# Designing a minibinder for a Helicobacter MPN domain-containing protein

Target sequence: MQLLIPSPLWEQILAHAKSQAPKECCGYMLGRSEGESNILTHFYAMSNIHPQPKEHFSFSPAEQLKVLREFSHLQIIGIYHSHPHSKPIPSQEDRAFMFFETYSNLIISLQGGISFASYRKINQEVQSESVKIYNTL

Starting binder: MKFVPLRSLSDEEGVEVLEDLAEKYKALPLFVMVAILKSMMRERGLNTDKLEAVIQKAGDDEDEVMRALVRFFRENGYEDVFNEFEEAILNL

In silico complex, binder last:
């Protein structure tokens, strides 16, 4: 299992996370699945509408529907969010948001520098997956 | 838009509604449906802890998760949330 991220998209996601600190950022990842690999080709930066956004995130219903409408030609392959002040380890709430082994859940930490991990839920168990950031040229 | 409110549907009929919505949007992922429904609940100030618990209990079987969704929204009086979701998907 792995999540493949083109370097330009990684830089944009990271910029989103930095721009929202000390609040958590969040978004949808879009692209394609090939075997056990999820390949990121697009992302949509979502507003975090949670009333306590420094430790939590919530998607807007309106923005989620906008993603479906505007990117109907792409597959949603997962979500990303940030932990500005904690390790890239899923909370109980993050684990409850995870479904099925086909969807990647990328967590970016800004605690003490940049670190990241991605997870999937397999047989009700949250397991880490490989993250590969690659150059497109 | 559906002609029959959720409170009038069996579990199986409600699952058919969800499957029809998924097909219209080129196999809308179940986790996206759940994420939208949860966010619509939260926008109304509704607590999502019970929904999360029933989905976790349903496990990795998509049919069981869909049945749990239908039962949850019908039995807790959240038909208005489900109707909003259905209308929103049908208008994509």
């Amino acid at each position: 299992m792995q999540l493949l991220i083109p370097s330009p998209l990684w830089e944009q996601i990271l910029a989103h996370a930095k721009s929202q600190a000390p609040k958590e950022c969040c978004g949808y990842m879009l692209g394609r699945s090939e075997g056990e690999s999820n390949i990121l080709t697009h992302f949509y930066a979502m507003s975090n509408i949670h009333p306590q956004p420094k430790e939590h995130f919530s998607f807007s219903p309106a923005e989620q529907l906008k993603v479906l409408r505007e990117f109907s030609h792409l597959q949603i392959i997962g979500i990303y969010h940030s932990h500005p002040h904690s390790k890239p380890i899923p909370s109980q709430e993050d684990r409850a948001f995870m479904f099925f082994e086909t969807y990647s859940n990328l967590i970016i930490s800004l605690q003490g520098g940049i670190s990241f991990a991605s997870y999937r839920k397999i047989n009700q168990e949250v397991q880490s997956e490989s993250v590969k950031i690659y150059n497109t040229l | 838009m559906k002609f029959v409110p959720l409170r009038s549907l069996s579990d199986e009929e409600g699952v058919e509604v969800l499957e029809d919505l998924a097909e219209k949007y080129k196999a809308l992922p179940l986790f996206v449906m759940v994420a939208i429904l949860k966010s619509m609940m939260r926008e109304r100030g509704l607590n999502t802890d019970k929904l999360e618990a029933v989905i976790q209990k349903a496990g990795d079987d998509e049919d069981e998760v869909m049945r749990a969704l239908v039962r949850f929204f019908r039995e807790n009086g959240y038909e208005d949330v489900f109707n909003e979701f259905e209308e929103a998907i049908l208008n994509l």

Every structure and effect described here comes from computational prediction rather than measurement.

## M40I and D60N

The binder's helical M40 rests against target P61, and its loop residue D60 hydrogen-bonds to the backbone of target N123 and Q124. What do M40I and D60N do?

Predicted affinity decreases sharply. I40 still meets P61, but N60 loses the hydrogen bonds, and binder F31 leaves target Y28. Either replacement could be responsible. The starting binder remains the current lead.

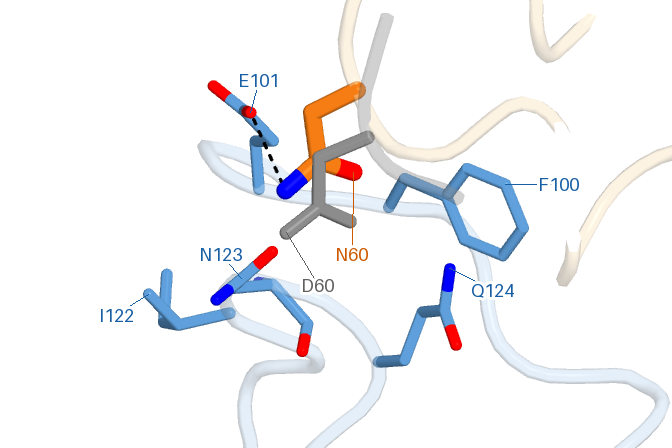
D60N near target F100, E101, N123 and Q124, with the old side chain gray, the new one orange and target residues blue. Dashes in these pictures mark polar contacts in a single prediction; the text goes by what most predictions agree on, which may be fewer bonds.

## F31Q, A35E and D60N

In the binder's second helix, F31 lies against target Y28, I76, F99 and Y103, while A35 touches F97 and bonds through its backbone to Q64. Binder D60 bonds to the target's backbone. How does F31Q with A35E and D60N fare?

This mutant is predicted to bind better and becomes the current lead. Q31 hydrogen-bonds to the backbone of target F97 and F99, and E35 to the Y28 and Y103 side chains; N60 makes only glancing contact. Satisfying polar groups amid aromatic rings probably helps, though no replacement is isolated.

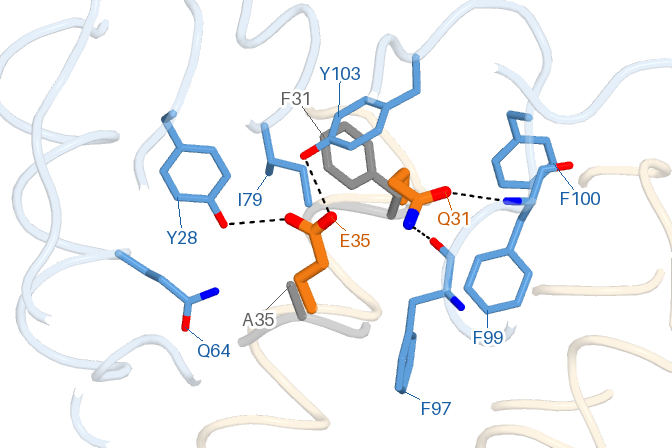
F31Q and A35E among target Y28, F97, F99, F100 and Y103.

## Y25N and K38A

Binder loop residue Y25 now has no stable target contact, and helical K38 touches target F97. What follows from Y25N and K38A?

The pair is predicted to boost binding and joins the current lead. N25 also lacks a steady partner, and A38 keeps F97. Binder Q56 gains contact with target F99 and hydrogen bonds to the A96 and M98 backbone. Trimming the lysine may let the surfaces settle closer.

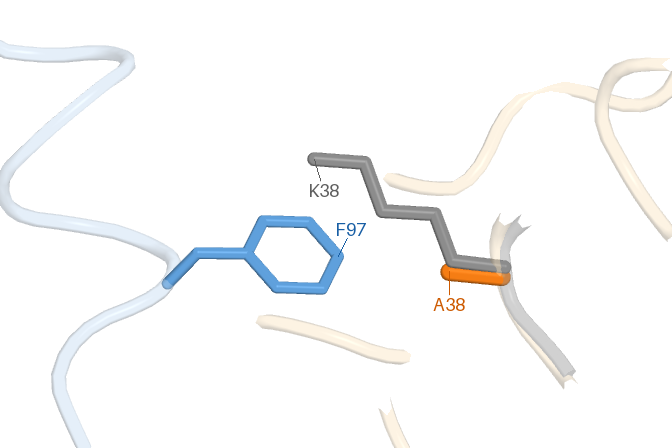
K38A beside target F97.

## V32A and R42H

In the second helix, binder V32 contacts target I76 and Y103, while R42 grazes S58 and F97. What happens with V32A and R42H?

The mutant is predicted to bind far worse, so the current lead stays. The binder docks differently, with A32 against target F99 and H42 faintly touching L68 and R69. Losing valine's hydrophobic bulk may unseat the helix.

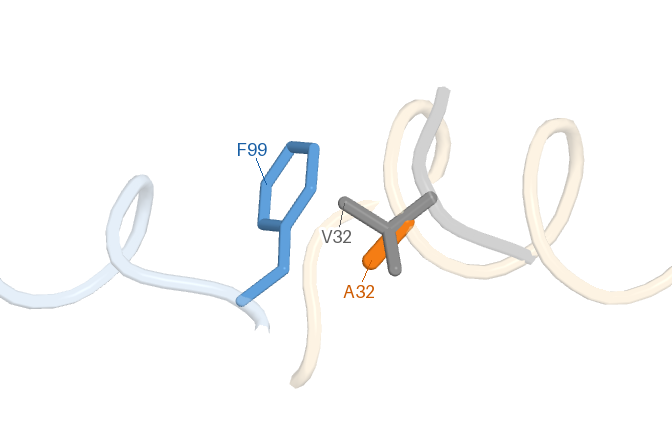
V32A near target F99, with the old binder superimposed on the new pose.

## P29F, Q31W and V32I

Binder loop residue P29 skims target I76, Q31 bonds to the F97 and F99 backbone, and V32 touches I76 and Y103. How do the larger P29F, Q31W and V32I compare?

They are predicted to be severely damaging and are dropped. The binder shifts, bringing F29 and I32 against target L68. W31 finds hydrophobic partners, including target I76 and I79, but forfeits the backbone bonds, and binder E35 loses target Y103. The added bulk seems to displace useful polar contacts.

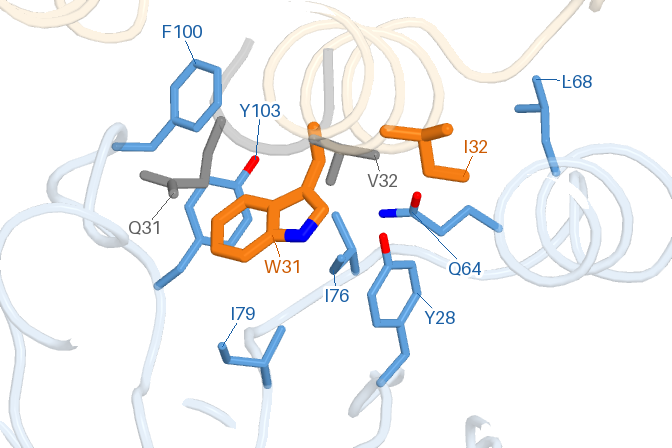
Q31W and V32I among target Y28, L68, I76, I79 and Y103.

## K26L and Q31M

Binder loop residue K26 brushes target S72 and H73, and Q31 bonds to the target's backbone. What is the effect of K26L and Q31M?

Predicted affinity decreases steeply, and neither is kept. L26 meets target S72 and M31 touches F100 and Y103. Methionine is similar in size to glutamine but lacks its amide, so the lost hydrogen bonds are a likely cause.

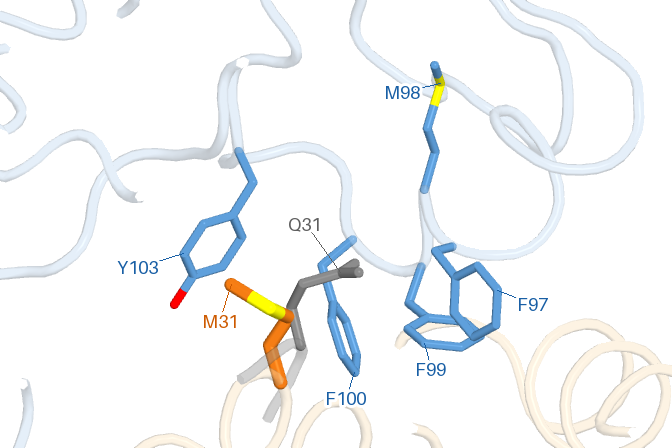
Q31M beside target F97, F99, F100 and Y103.

## E35A and V65I

Binder E35 hydrogen-bonds to target Y28 and Y103, and V65, in the fourth helix, touches target F100. What do E35A and V65I bring?

They are predicted to diminish binding and are discarded. I65 meets target F99 instead. A35 cannot bond to the tyrosines, and binder Q31 loses its bond to target F99, suggesting that the glutamate also steadies nearby contacts.

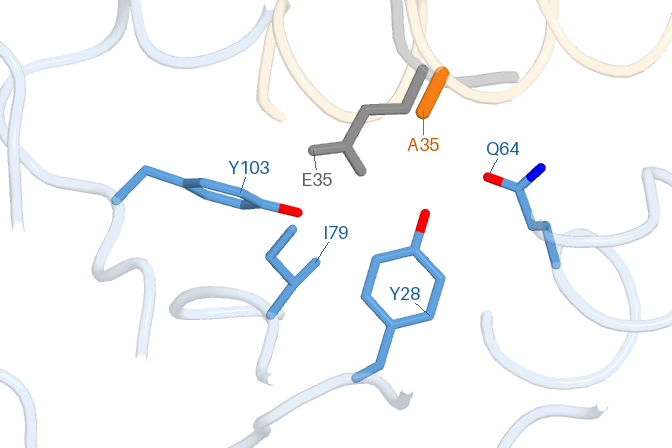
E35A near target Y28, Q64, I79 and Y103.

## R42K and Q56H

Binder R42 grazes target S58 and F97. Q56, in the third helix, touches target F99 and bonds to K121 and the A96 and M98 backbone. Do R42K and Q56H matter?

Both are predicted to be tolerated, without displacing the current lead. K42 stays peripheral, and H56 keeps those contacts except M98, apparently standing in for glutamine as a polar partner.

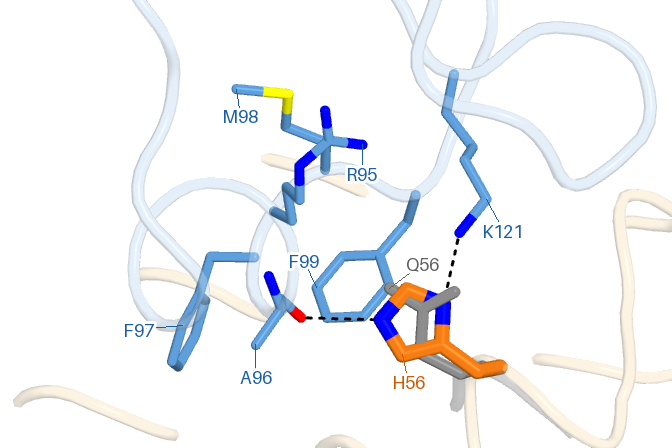
Q56H beside target A96, M98, F99 and K121.

## I36Q, E52Q and I55V

Binder I36 touches target Q64, while E52 and I55, in the third helix, touch F97 and F99 respectively. How does I36Q with E52Q and I55V perform?

It is predicted to bind much worse and is set aside. V55 keeps target F99, Q36 bonds to the P61 backbone, and Q52 to that of R95 and A96. Binder S39 loses its bond to target F59. The contacts give no clear explanation for so large a drop.

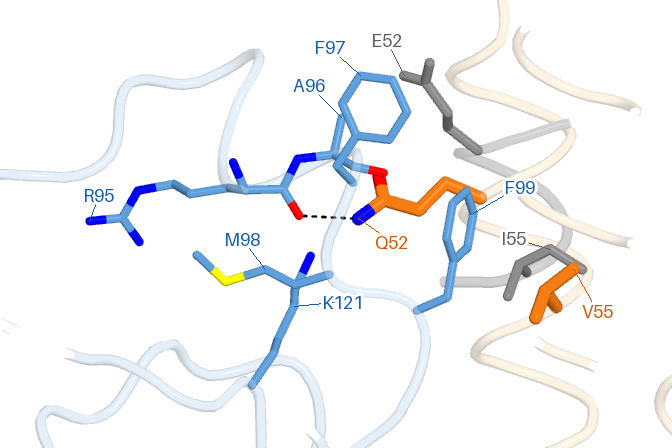
E52Q and I55V near target R95, A96, F97 and F99.

## E52P and A88F

Binder E52 touches target F97, and A88, in the fifth helix, touches L65. What comes of E52P and A88F?

Predicted affinity is essentially unchanged, as is the current lead. P52 adds contact with target A96 and F99, and F88 with P61, but binder Q56 loses its bonds to target M98 and K121. Gains and losses may cancel.

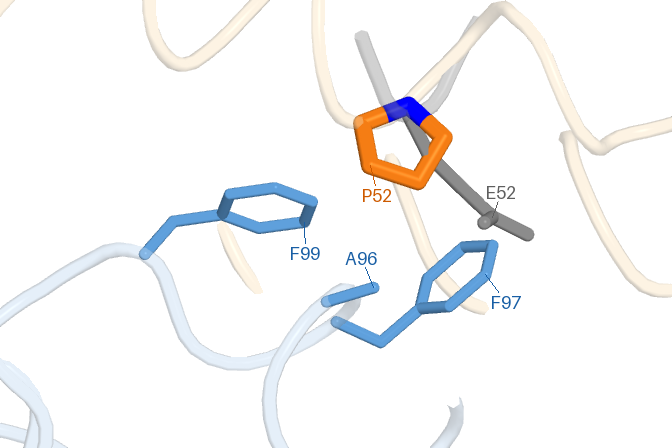
E52P against target A96, F97 and F99.

## Q31W and V32Q

Binder Q31 bonds to the backbone of target F97 and F99, and V32 touches I76 and Y103. What about Q31W with V32Q?

This pairing is predicted to be damaging and is not retained. W31 touches target I76, F100 and Y103 without the backbone bonds, and Q32 turns to L68. The site seems to prefer an amide at 31 and a nonpolar group at 32.

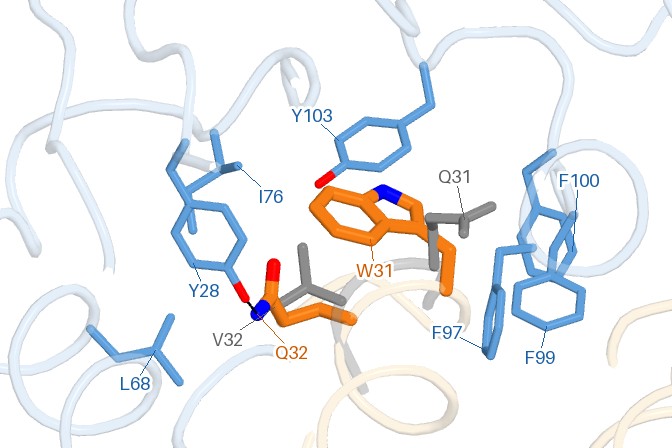
Q31W and V32Q among target L68, I76, F100 and Y103.

## I36V and N60L

Binder I36 contacts target Q64, and N60 just reaches F100. What changes with I36V and N60L?

The mutant is predicted to bind about as well, so the current lead stands. V36 keeps target Q64, and L60 makes only faint contacts, suggesting that position 60 contributes little here.

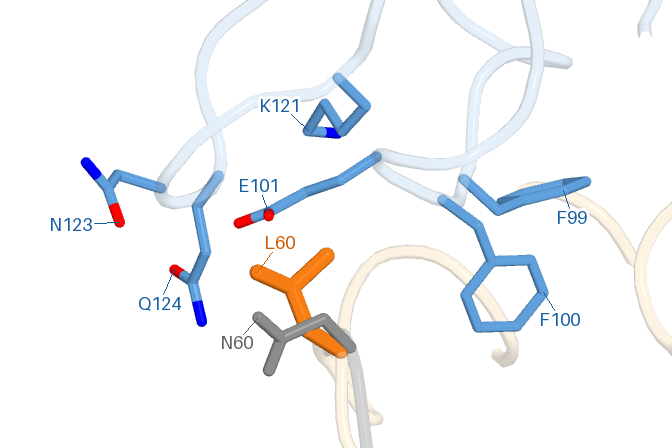
N60L near target F99, F100, E101, K121, N123 and Q124.

## I55V and E87R

Binder I55 rests against target F99, while E87, in the fifth helix, has no lasting target contact. How do I55V and E87R fare?

Together they are predicted to be advantageous, and the mutant becomes the current lead. V55 still touches target F99, and R87 has no steady partner. The contacts do not explain the gain; a subtler fit or altered overall charge might.

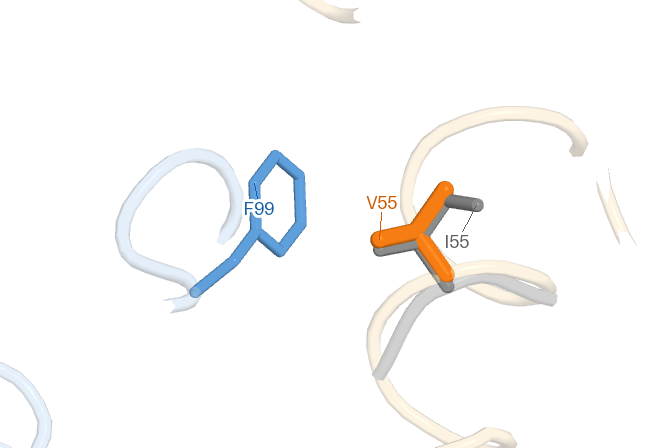
I55V beside target F99.

## L30V and L92V

Binder L30, in the second helix, touches target F100, and terminal L92 touches L65, L68 and R69. What does shortening them through L30V and L92V do?

Predicted affinity holds steady, and the leucines stay. V30 keeps target F100, and V92 loses only L65. Smaller hydrophobic groups appear sufficient.

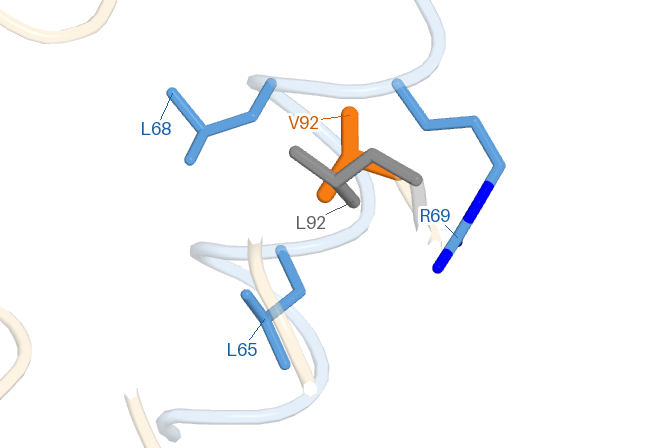
L92V near target L65, L68 and R69.

## R7D, E13D and A88G

Binder R7, in a loop, and E13, in the first helix, have no stable target contacts; A88 touches target L65. Do R7D, E13D and A88G make a difference?

They are predicted to be tolerated but are not adopted. Neither aspartate engages the target, and G88 only skims L65, so that contact is probably minor.

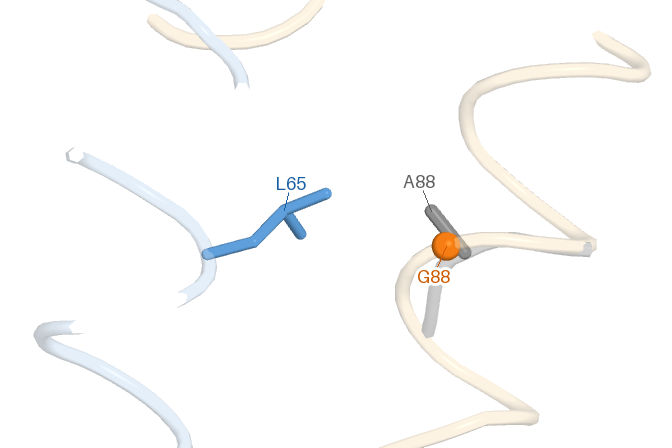
A88G beside target L65.

## A27L and E43K

Binder loop residue A27 bonds backbone to backbone with target L74 and touches I76, while helical E43 rests against P61. What results from A27L and E43K?

Predicted affinity decreases, leaving the current lead in place. L27 lies along target S72 to Q75 without the backbone bond, and K43 mostly withdraws from P61. A larger residue at 27 may prevent the backbones from pairing.

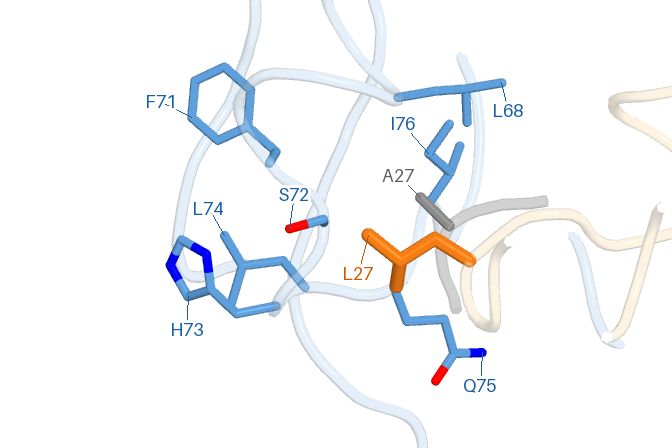
A27L beside target S72, H73, L74, Q75 and I76.

## A27M and Q31E

Binder A27 bonds to the backbone of target L74, and Q31 to that of F97 and F99. How do A27M and Q31E compare?

They are predicted to diminish binding greatly and are rejected. M27 has no stable contact, and E31 stays among the target's aromatic rings but loses its hydrogen bonds. Glutamate cannot donate to backbone carbonyls, and burying its charge is probably costly.

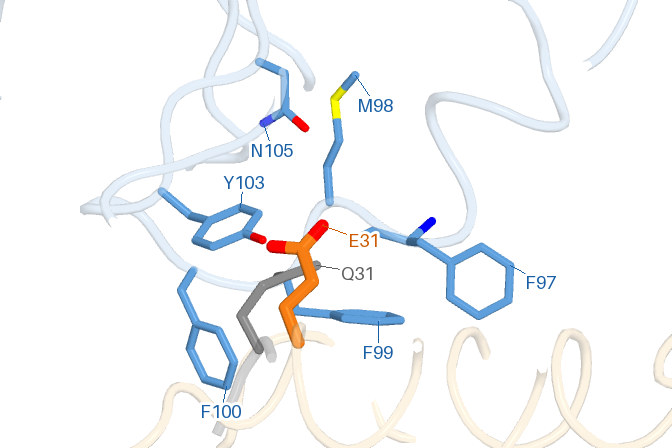
Q31E among target F97, M98, F99, F100 and Y103.

## What this target wants from a binder

The best design carries Y25N, F31Q, A35E, K38A, I55V, D60N and E87R, and is predicted to bind far better than the starting binder.

Final binder: MKFVPLRSLSDEEGVEVLEDLAEKNKALPLQVMVEILASMMRERGLNTDKLEAVVQKAGNDEDEVMRALVRFFRENGYEDVFNEFERAILNL

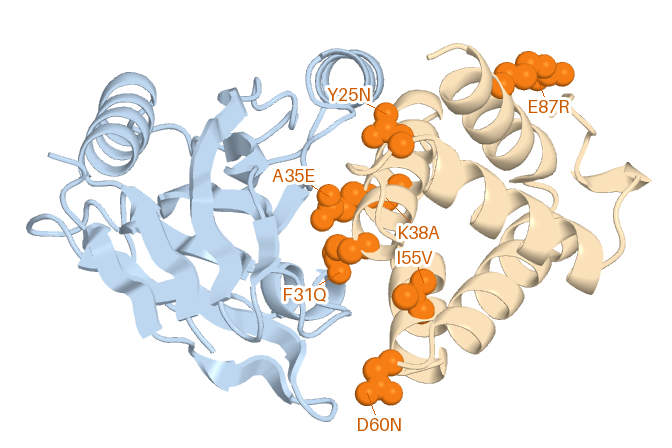
The final complex, with the target pale blue, the binder pale orange and side chains that differ from the start as orange spheres.

Replacements came in groups, so individual roles are inferred. The predictions favor an interface centered on the binder's second helix: glutamine at 31 for the backbone of target F97 and F99, glutamate at 35 for target Y28 and Y103, and valine at 32 against target I76 and Y103.

Around this center, they favor a small residue at binder 27 for pairing with target L74, compact nonpolar groups at 30, 38 and 55 against the target's phenylalanines, and a hydrogen-bonding side chain at 56. Binder positions 60, 88 and 92 appear permissive.

The predictions argue against hydrophobic or charged replacements at 31, added bulk at 27 and removal of the carboxylate at 35. Extra contacts alone do not reliably raise predicted affinity, especially when they cost existing hydrogen bonds.